Substitutions in a minibinder against a Spirosomataceae helix-turn-helix domain protein

The surface covered by the binder lies in the N-terminal half of the target, a helix-turn-helix domain protein from Spirosomataceae. It spans helices and adjoining loops that mix aromatic and aliphatic side chains with many acidic ones. All structures and changes in binding come from a computer model that evaluates predicted interfaces; none is measured.

Target sequence: MKLTNWEEYKSAFKALDKMIEEGFEGNMERENQFLLLAKAIEEFEDTMQLMPVRQPKTLPEMIQYKMVERRLKQKDLAVLLEISTARLSEILNGKRRITLDVAKKLYERLQISPEFILKVC

Starting binder, 70 residues in three helices: SRSREIREALLKFKRAFDKANPTTPEEAREVYNVVSTKAIESIENGELRDAVERLFGILPRKRQFELEQQ

This is the structural model for those sequences.
């Protein structure tokens, strides 16, 4: 299931709320429906480019947090970090490990603590 | 019973978040952090706690978006 517009999102959110109020435990079909609906809602919310409500736990999440905080697009961040947009995209999707040089720039230019970087990398 | 723990945590979170009724995006994030910690205190299973915490993120995002549109 994929939500494509605001009206679909609002309807899905109402359905999720209703399932929470009515219950879904002890019924595998309803539990599966709940999880599928929750995933679809989460994916739509990820496109909203809002400040994350929960604390970032991974480097991609922390980088995205800082991008929203500083109102940076991926192209702007790639320039700031002195890497290509393709390399930045791979880092954000978890497909490329960062180098020590990139880690230093994350600390110096994006103000991500070295403690966080060492813990998640 | 694990499903019951999940639903009970979600209800506890939802009720507390709705009662707090945040009025700014920053307040919504602050309320989330406080309320989610309390709602999951009794959940001992780490994987279950992670799953529930992700679900908590969904509930306030609609409110956060609405506040950003003001």
């Amino acid at each position: 299931m994929k939500l494509t517009n605001w009206e679909e999102y609002k309807s899905a959110f109402k359905a999720l709320d209703k399932m929470i109020e009515e219950g879904f435990e002890g019924n595998m079909e309803r539990e599966n429906q709940f999880l599928l609906l929750a995933k679809a809602i989460e994916e739509f919310e990820d496109t909203m480019q809002l400040m994350p409500v929960r604390q970032p736990k991974t480097l991609p999440e922390m980088i995205q947090y800082k991008m929203v905080e500083r109102r940076l697009k991926q192209k702007d961040l790639a320039v700031l970090l002195e890497i290509s947009t393709a390399r930045l995209s791979e880092i954000l999707n978890g497909k490329r490990r960062i180098t020590l040089d990139v880690a230093k720039k994350l600390y110096e230019r994006l103000q991500i603590s070295p403690e966080f970087i060492l813990k998640v990398c | 019973s694990r499903s019951r723990e999940i639903r009970e945590a979600l209800l506890k979170f939802k009720r507390a978040f709705d009662k707090a009724n945040p009025t700014t995006p920053e307040e919504a994030r602050e309320v989330y952090n406080v309320v989610s910690t309390k709602a999951i205190e009794s959940i001992e299973n780490g994987e279950l706690r992670d799953a529930v915490e992700r679900l908590f993120g969904i509930l306030p995002r609609k409110r956060q978006f609405e506040l950003e549109q003001q």

Substitutions always refer to the binder. Each variant is built on, and compared with, the best design so far, called the baseline. The first baseline is the starting binder, which the model cannot place reliably on the target, so its residues have no assignable contacts.

Variant 1, R54->V/P60->K/R61->Q, removes two arginines and a proline from helix 3. It is predicted to bind worse. Its placement is also uncertain, and no single substitution can be blamed.

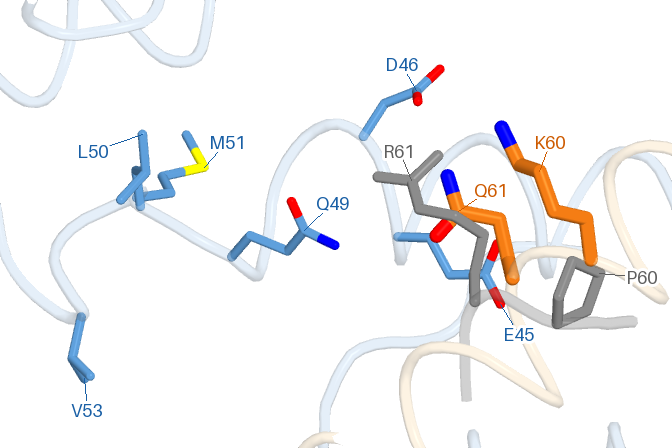
R61->Q and P60->K near target E45, D46 and L50, with old side chains in gray, new ones in orange and target residues in blue. Only one of the repeated predictions is pictured each time, with dashes for its possible hydrogen bonds; a bond that most other predictions lack is treated as absent in the text.

Variant 2, Q64->A, trims a polar side chain in helix 3 to a methyl group. Computed binding goes down, with no dependable structure to show why.

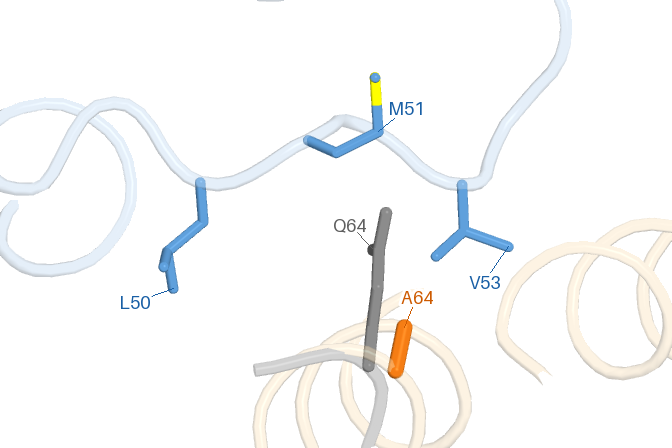
Q64->A with target L50, M51 and V53.

Variant 3, Y32->F/R61->E/K62->A, takes a hydroxyl from helix 2 and two positive charges from helix 3, reversing one. It underperforms in silico. A more negative binder may suit this acidic surface poorly, but the complex remains unresolved.

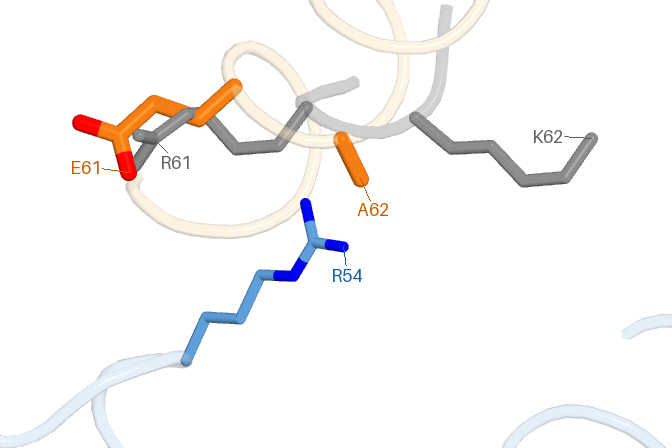
R61->E and K62->A with target R54, the old binder overlaid on the new pose.

Variant 4, R7->M/L55->I, removes a charge from helix 1 and puts a beta-branched residue in helix 3. The pair is predicted to be harmful, and placement stays unreliable.

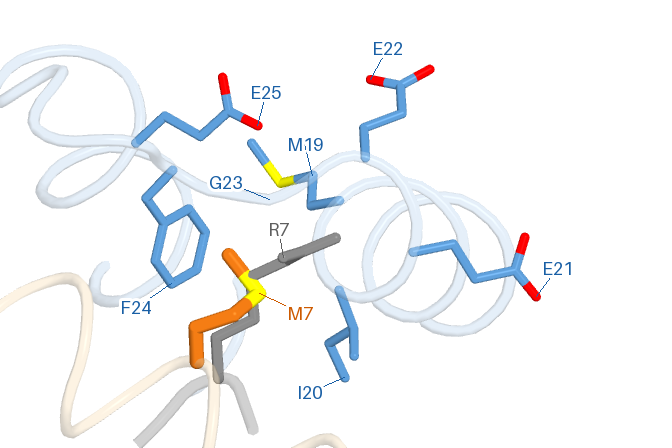
R7->M beside the target stretch from M19 to E25.

Variant 5, R7->K, keeps the helix 1 charge but exchanges guanidinium for an amine. Computed binding falls. Charge alone may not suffice here, although there are no trustworthy contacts to confirm this.

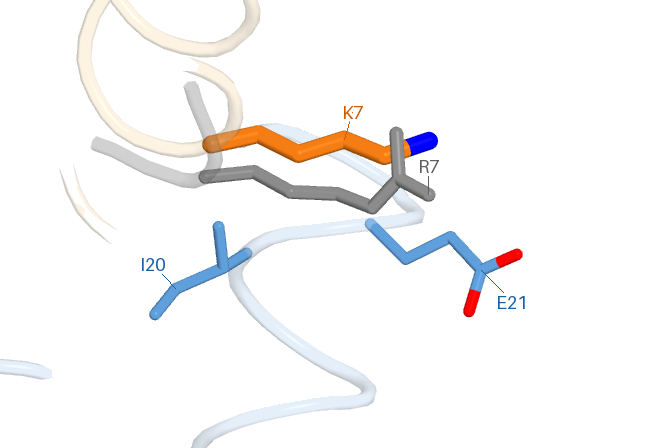
R7->K with target I20 and E21, the old binder overlaid on the new pose.

Variant 6, D50->E/R61->Q, lengthens an acid and neutralizes an arginine in helix 3. It is predicted to bind worse, for reasons its uncertain pose leaves open.

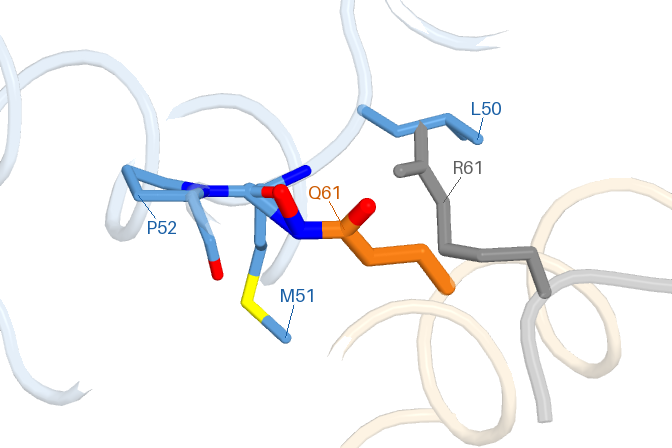
R61->Q with target L50, M51 and P52, the old binder overlaid on the new pose.

Variant 7, S3->Y/Q64->Y, places tyrosines in helices 1 and 3. The pair is predicted to be harmless but brings no gain or settled pose, and is not kept.

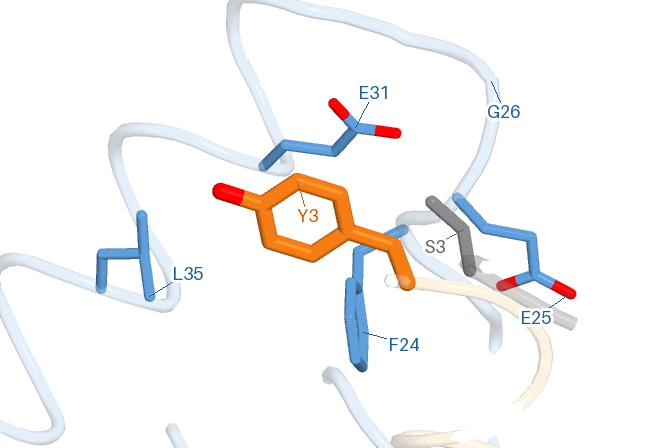
S3->Y with target F24, E25, E31 and L35.

Variant 8, I58->K/R61->K, replaces a hydrophobic residue and an arginine in helix 3 with lysines. It underperforms in silico, again without a reliable placement.

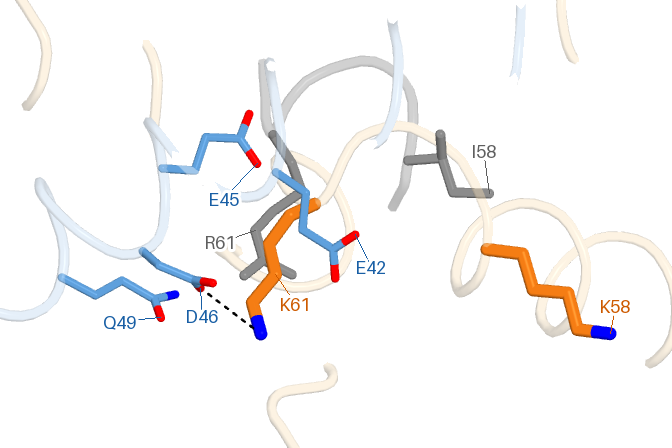
I58->K and R61->K with target E42, E45 and D46, the old binder overlaid on the new pose.

Variant 9, R29->N, substitutes a short amide for an arginine in helix 2. Computed binding goes down, and no contacts are available to explain it.

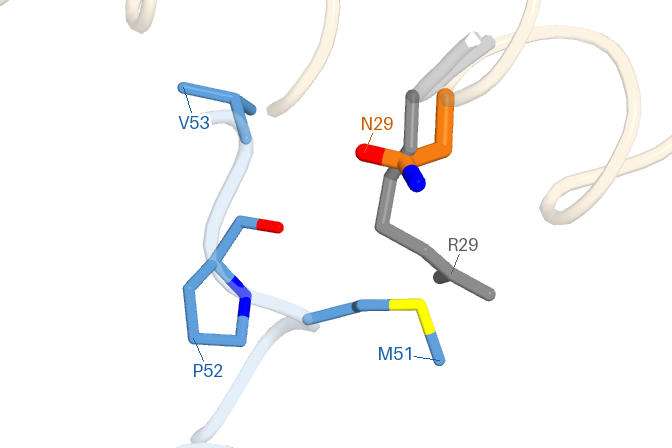
R29->N with target M51, P52 and V53.

Variant 10, G57->W, puts the largest side chain at a helix 3 position that had none. This is predicted to be harmful. Crowding is possible, but the model is too uncertain to show it.

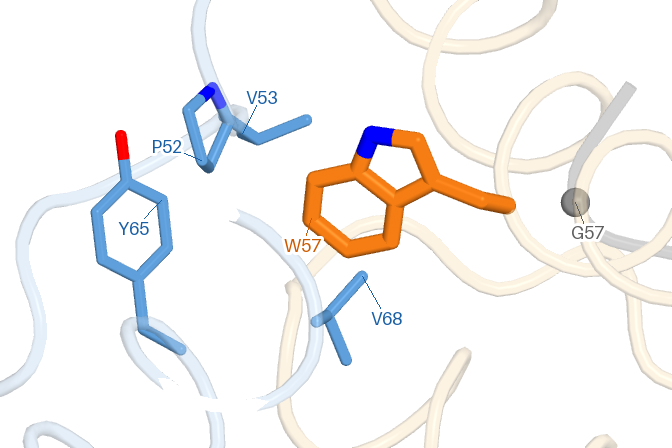
G57->W with target P52, V53, Y65 and V68.

Variant 11, R61->K, changes one basic residue in helix 3 for another. It is predicted to bind better and becomes the baseline. The binder now has a credible pose, with K61 lying against target E45 and L50. The slimmer lysine may fit more easily between the acid and the leucine while keeping the charge. Variant 8 differs from this one only by I58->K, so a lysine at position 58 appears costly.

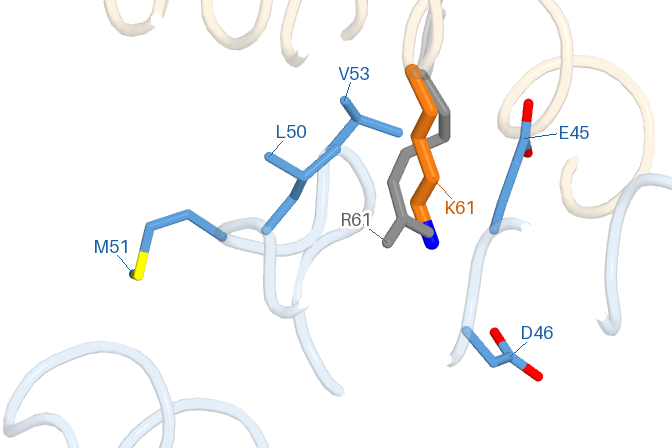
R61->K with target E45, D46, L50, M51 and V53.

Variant 12 applies R29->N to this baseline, where the arginine rests on target M51 and V53. Computed binding drops sharply, and the pose becomes unreliable again. This version of the interface may depend on the arginine's reach to the target loop.

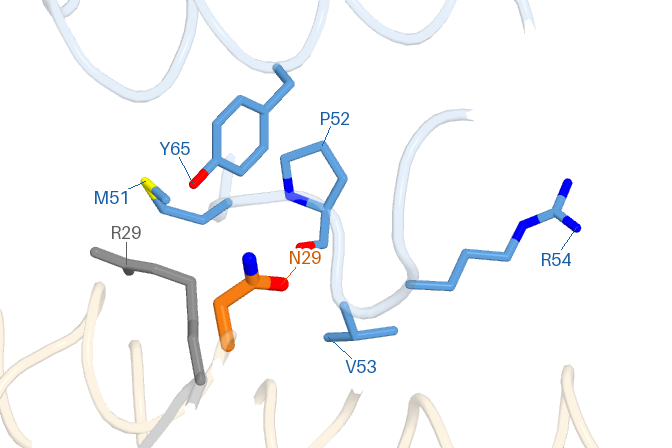
R29->N with target M51, P52, V53, R54 and Y65.

Variant 13 is R7->M/R15->L/K62->E. In helix 1, R7 hydrogen-bonds to the backbone of target I20 and E21, touches G23 and F24, and forms a salt bridge with E25, while binder R15 pairs with target E21. In helix 3, K62 lies on target Y9 and F13. The variant is predicted to bind far worse and cannot be placed with confidence. Losing two salt-bridging arginines while adding an acid is a plausible cause, though the three effects cannot be separated.

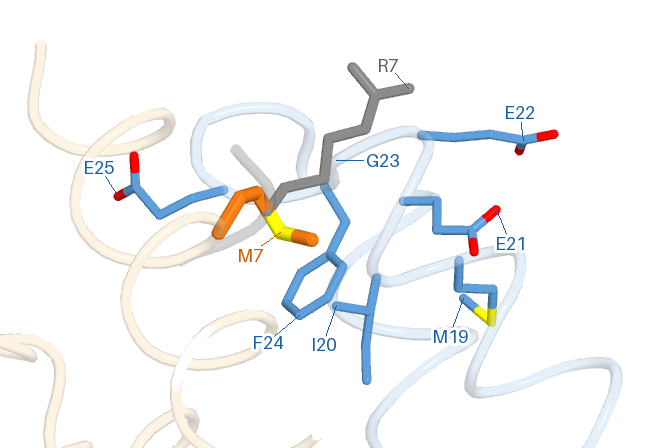
R7->M with target I20, E21, G23, F24 and E25.

Variant 14, L59->Y, alters a helix 3 leucine that contacts target I20. It outperforms the baseline by a wide margin in silico and replaces it. Y59 meets target F13 and hydrogen-bonds to D17, suggesting that a ring tipped with a hydroxyl suits this boundary between nonpolar and acidic surface. Elsewhere, binder I6 gains target F34, and binder I58 trades target A38 for F13. Binder K14 loses target D17 and E21, and binder R54 approaches the like-charged target R54.

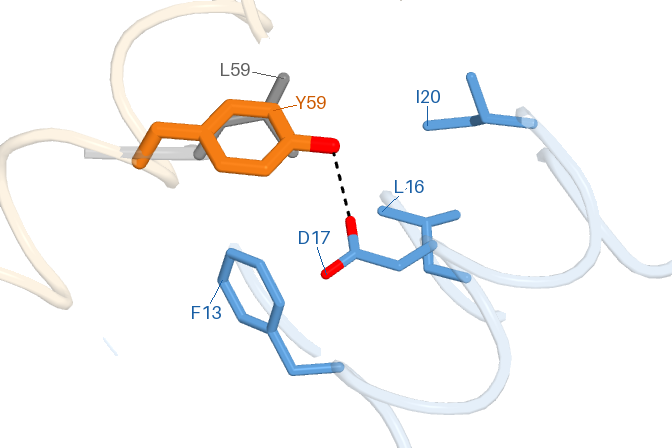
L59->Y with target F13, L16, D17 and I20.

Variant 15 makes R29->N in the Y59 background, where the arginine still rests on target M51 and V53. Computed binding is essentially unchanged, and the baseline stands. N29 hydrogen-bonds to the backbone of target P52, and binder Q64 picks up target M51. With Y59 present, the interface perhaps relies less on the arginine than it did in variants 9 and 12.

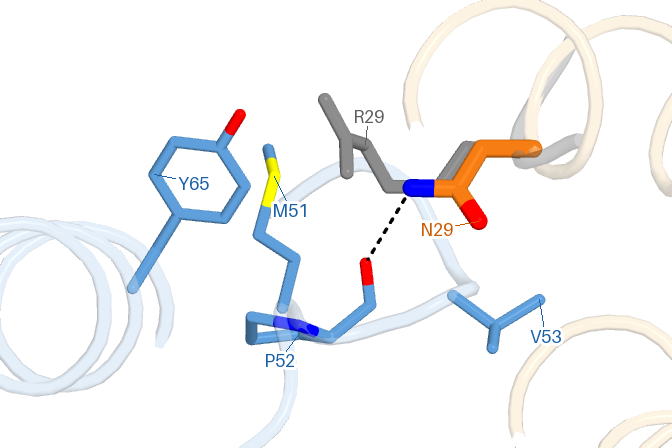
R29->N with target M51, P52, V53 and Y65.

Variant 16 is I6->L/F65->I. In helix 1, I6 touches target F34; in helix 3, F65 touches target W6 and M48. The pair is predicted to be helpful and is carried forward. L6 reaches target F24 as well as F34, and I65 adds target Y9 and L50 to the earlier partners. Binder R54 leaves target R54 for a salt bridge with E42, binder Q64 gains target M51, and binder S3 loses target E31. Broader nonpolar packing and better charge pairing may both contribute, but neither substitution can be credited alone.

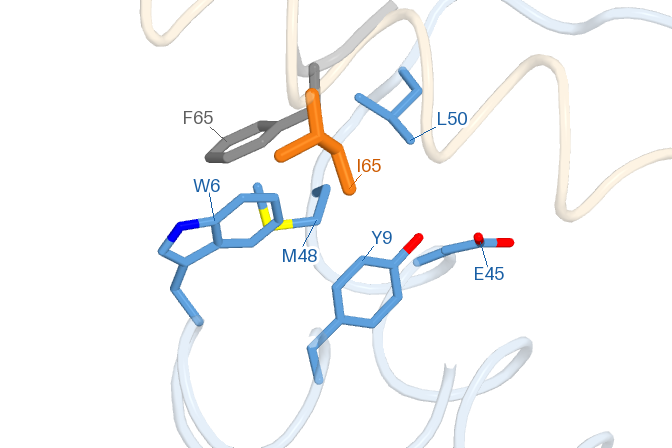
F65->I with target W6, Y9, E45, M48 and L50.

Variant 17, Y59->M, replaces the tyrosine that contacts target F13 and hydrogen-bonds to D17. It is predicted to bind much worse. M59 keeps F13 but loses the hydrogen bond, while binder I58 regains target A38 and binder L6 loses target F34. Since both leucine and methionine fall well short of tyrosine, hydrophobicity alone seems insufficient; the hydroxyl, the ring or both probably matter.

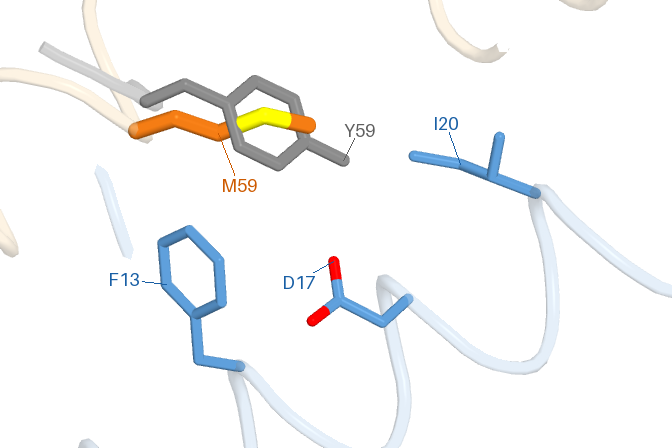
Y59->M with target F13, D17 and I20.

Variant 18 is R29->N/G57->I/K62->H. In the baseline, R29 touches target V53 and Y65 and hydrogen-bonds to the latter, G57 only grazes target E45 and V53, and K62 lies on target Y9 and F13. Computed binding goes up, and all three substitutions are kept. N29 bonds to the backbone of target P52 and retains V53, I57 settles against target V53 and R54, and H62 keeps both aromatic partners. Binder K14 recovers its salt bridge with target D17, and binder R7 and L11 add packing against target E25 and E21, respectively. Binder L6 loses target F34, and binder I58 loses target E45. Isoleucine may fill space left empty by glycine, but the gain belongs to the three together.

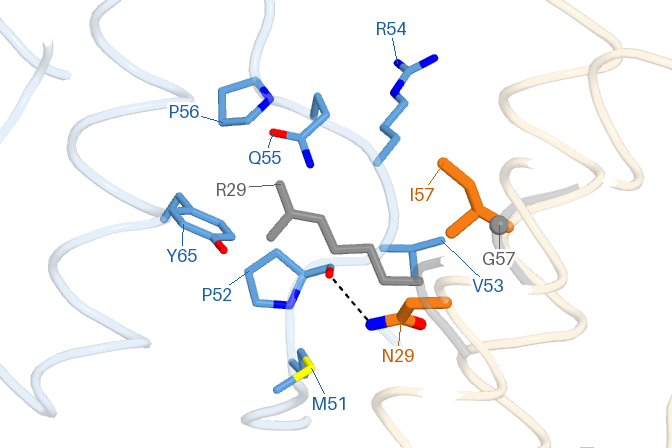
R29->N and G57->I with target P52, V53, R54 and Y65.

Variant 18 is the best design overall. It carries I6->L/R29->N/G57->I/L59->Y/R61->K/K62->H/F65->I, has a confidently modelled interface, and is predicted to bind far better than the start.

Final binder: SRSRELREALLKFKRAFDKANPTTPEEANEVYNVVSTKAIESIENGELRDAVERLFIIYPKHRQIELEQQ

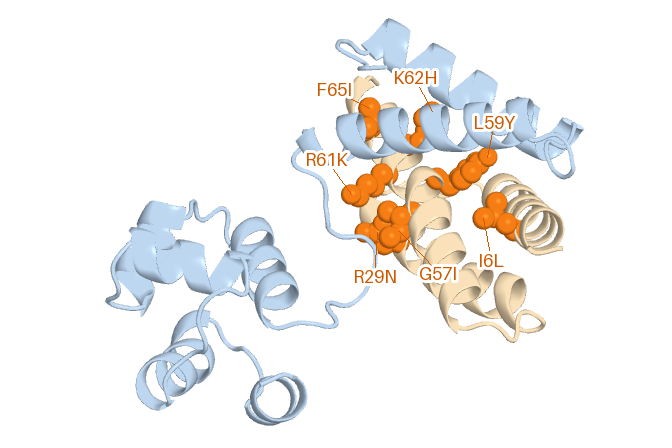
The final complex, with the target in pale blue, the binder in pale orange and side chains that differ from the start as orange spheres.

The predictions favor a binder whose helices 1 and 3 cover the target's nonpolar patches, with basic residues meeting the surrounding acids. The clearest preferences are tyrosine at binder position 59, contacting target F13 and I20 and bonding to D17, and lysine at 61, lying on target E45, L50 and V53 and pairing with D46. Aliphatic side chains suit binder position 58, against target F13, L16, A38 and I41, and position 65, against target W6, Y9, M48 and L50. Binder L6, L10 and L11 together cover target I20, F24 and F34. Binder R7, K14, R15 and R54 pair with target E25, D17, E21 and E42 between them, while binder N29 and Q64 bond to the backbone of the target loop beside I57. Several of these roles rest on modelled contacts or grouped substitutions only.

The predictions disfavor leucine or methionine at binder position 59, lysine at 58, and stripping positive charge from the face that meets the acids. In the poorly placed starting binder, they also disfavor lysine at 7, tryptophan at 57 and alanine at 64. Asparagine at 29 depends on context: it is predicted to be harmful in the backgrounds lacking Y59 and tolerated in those that have it.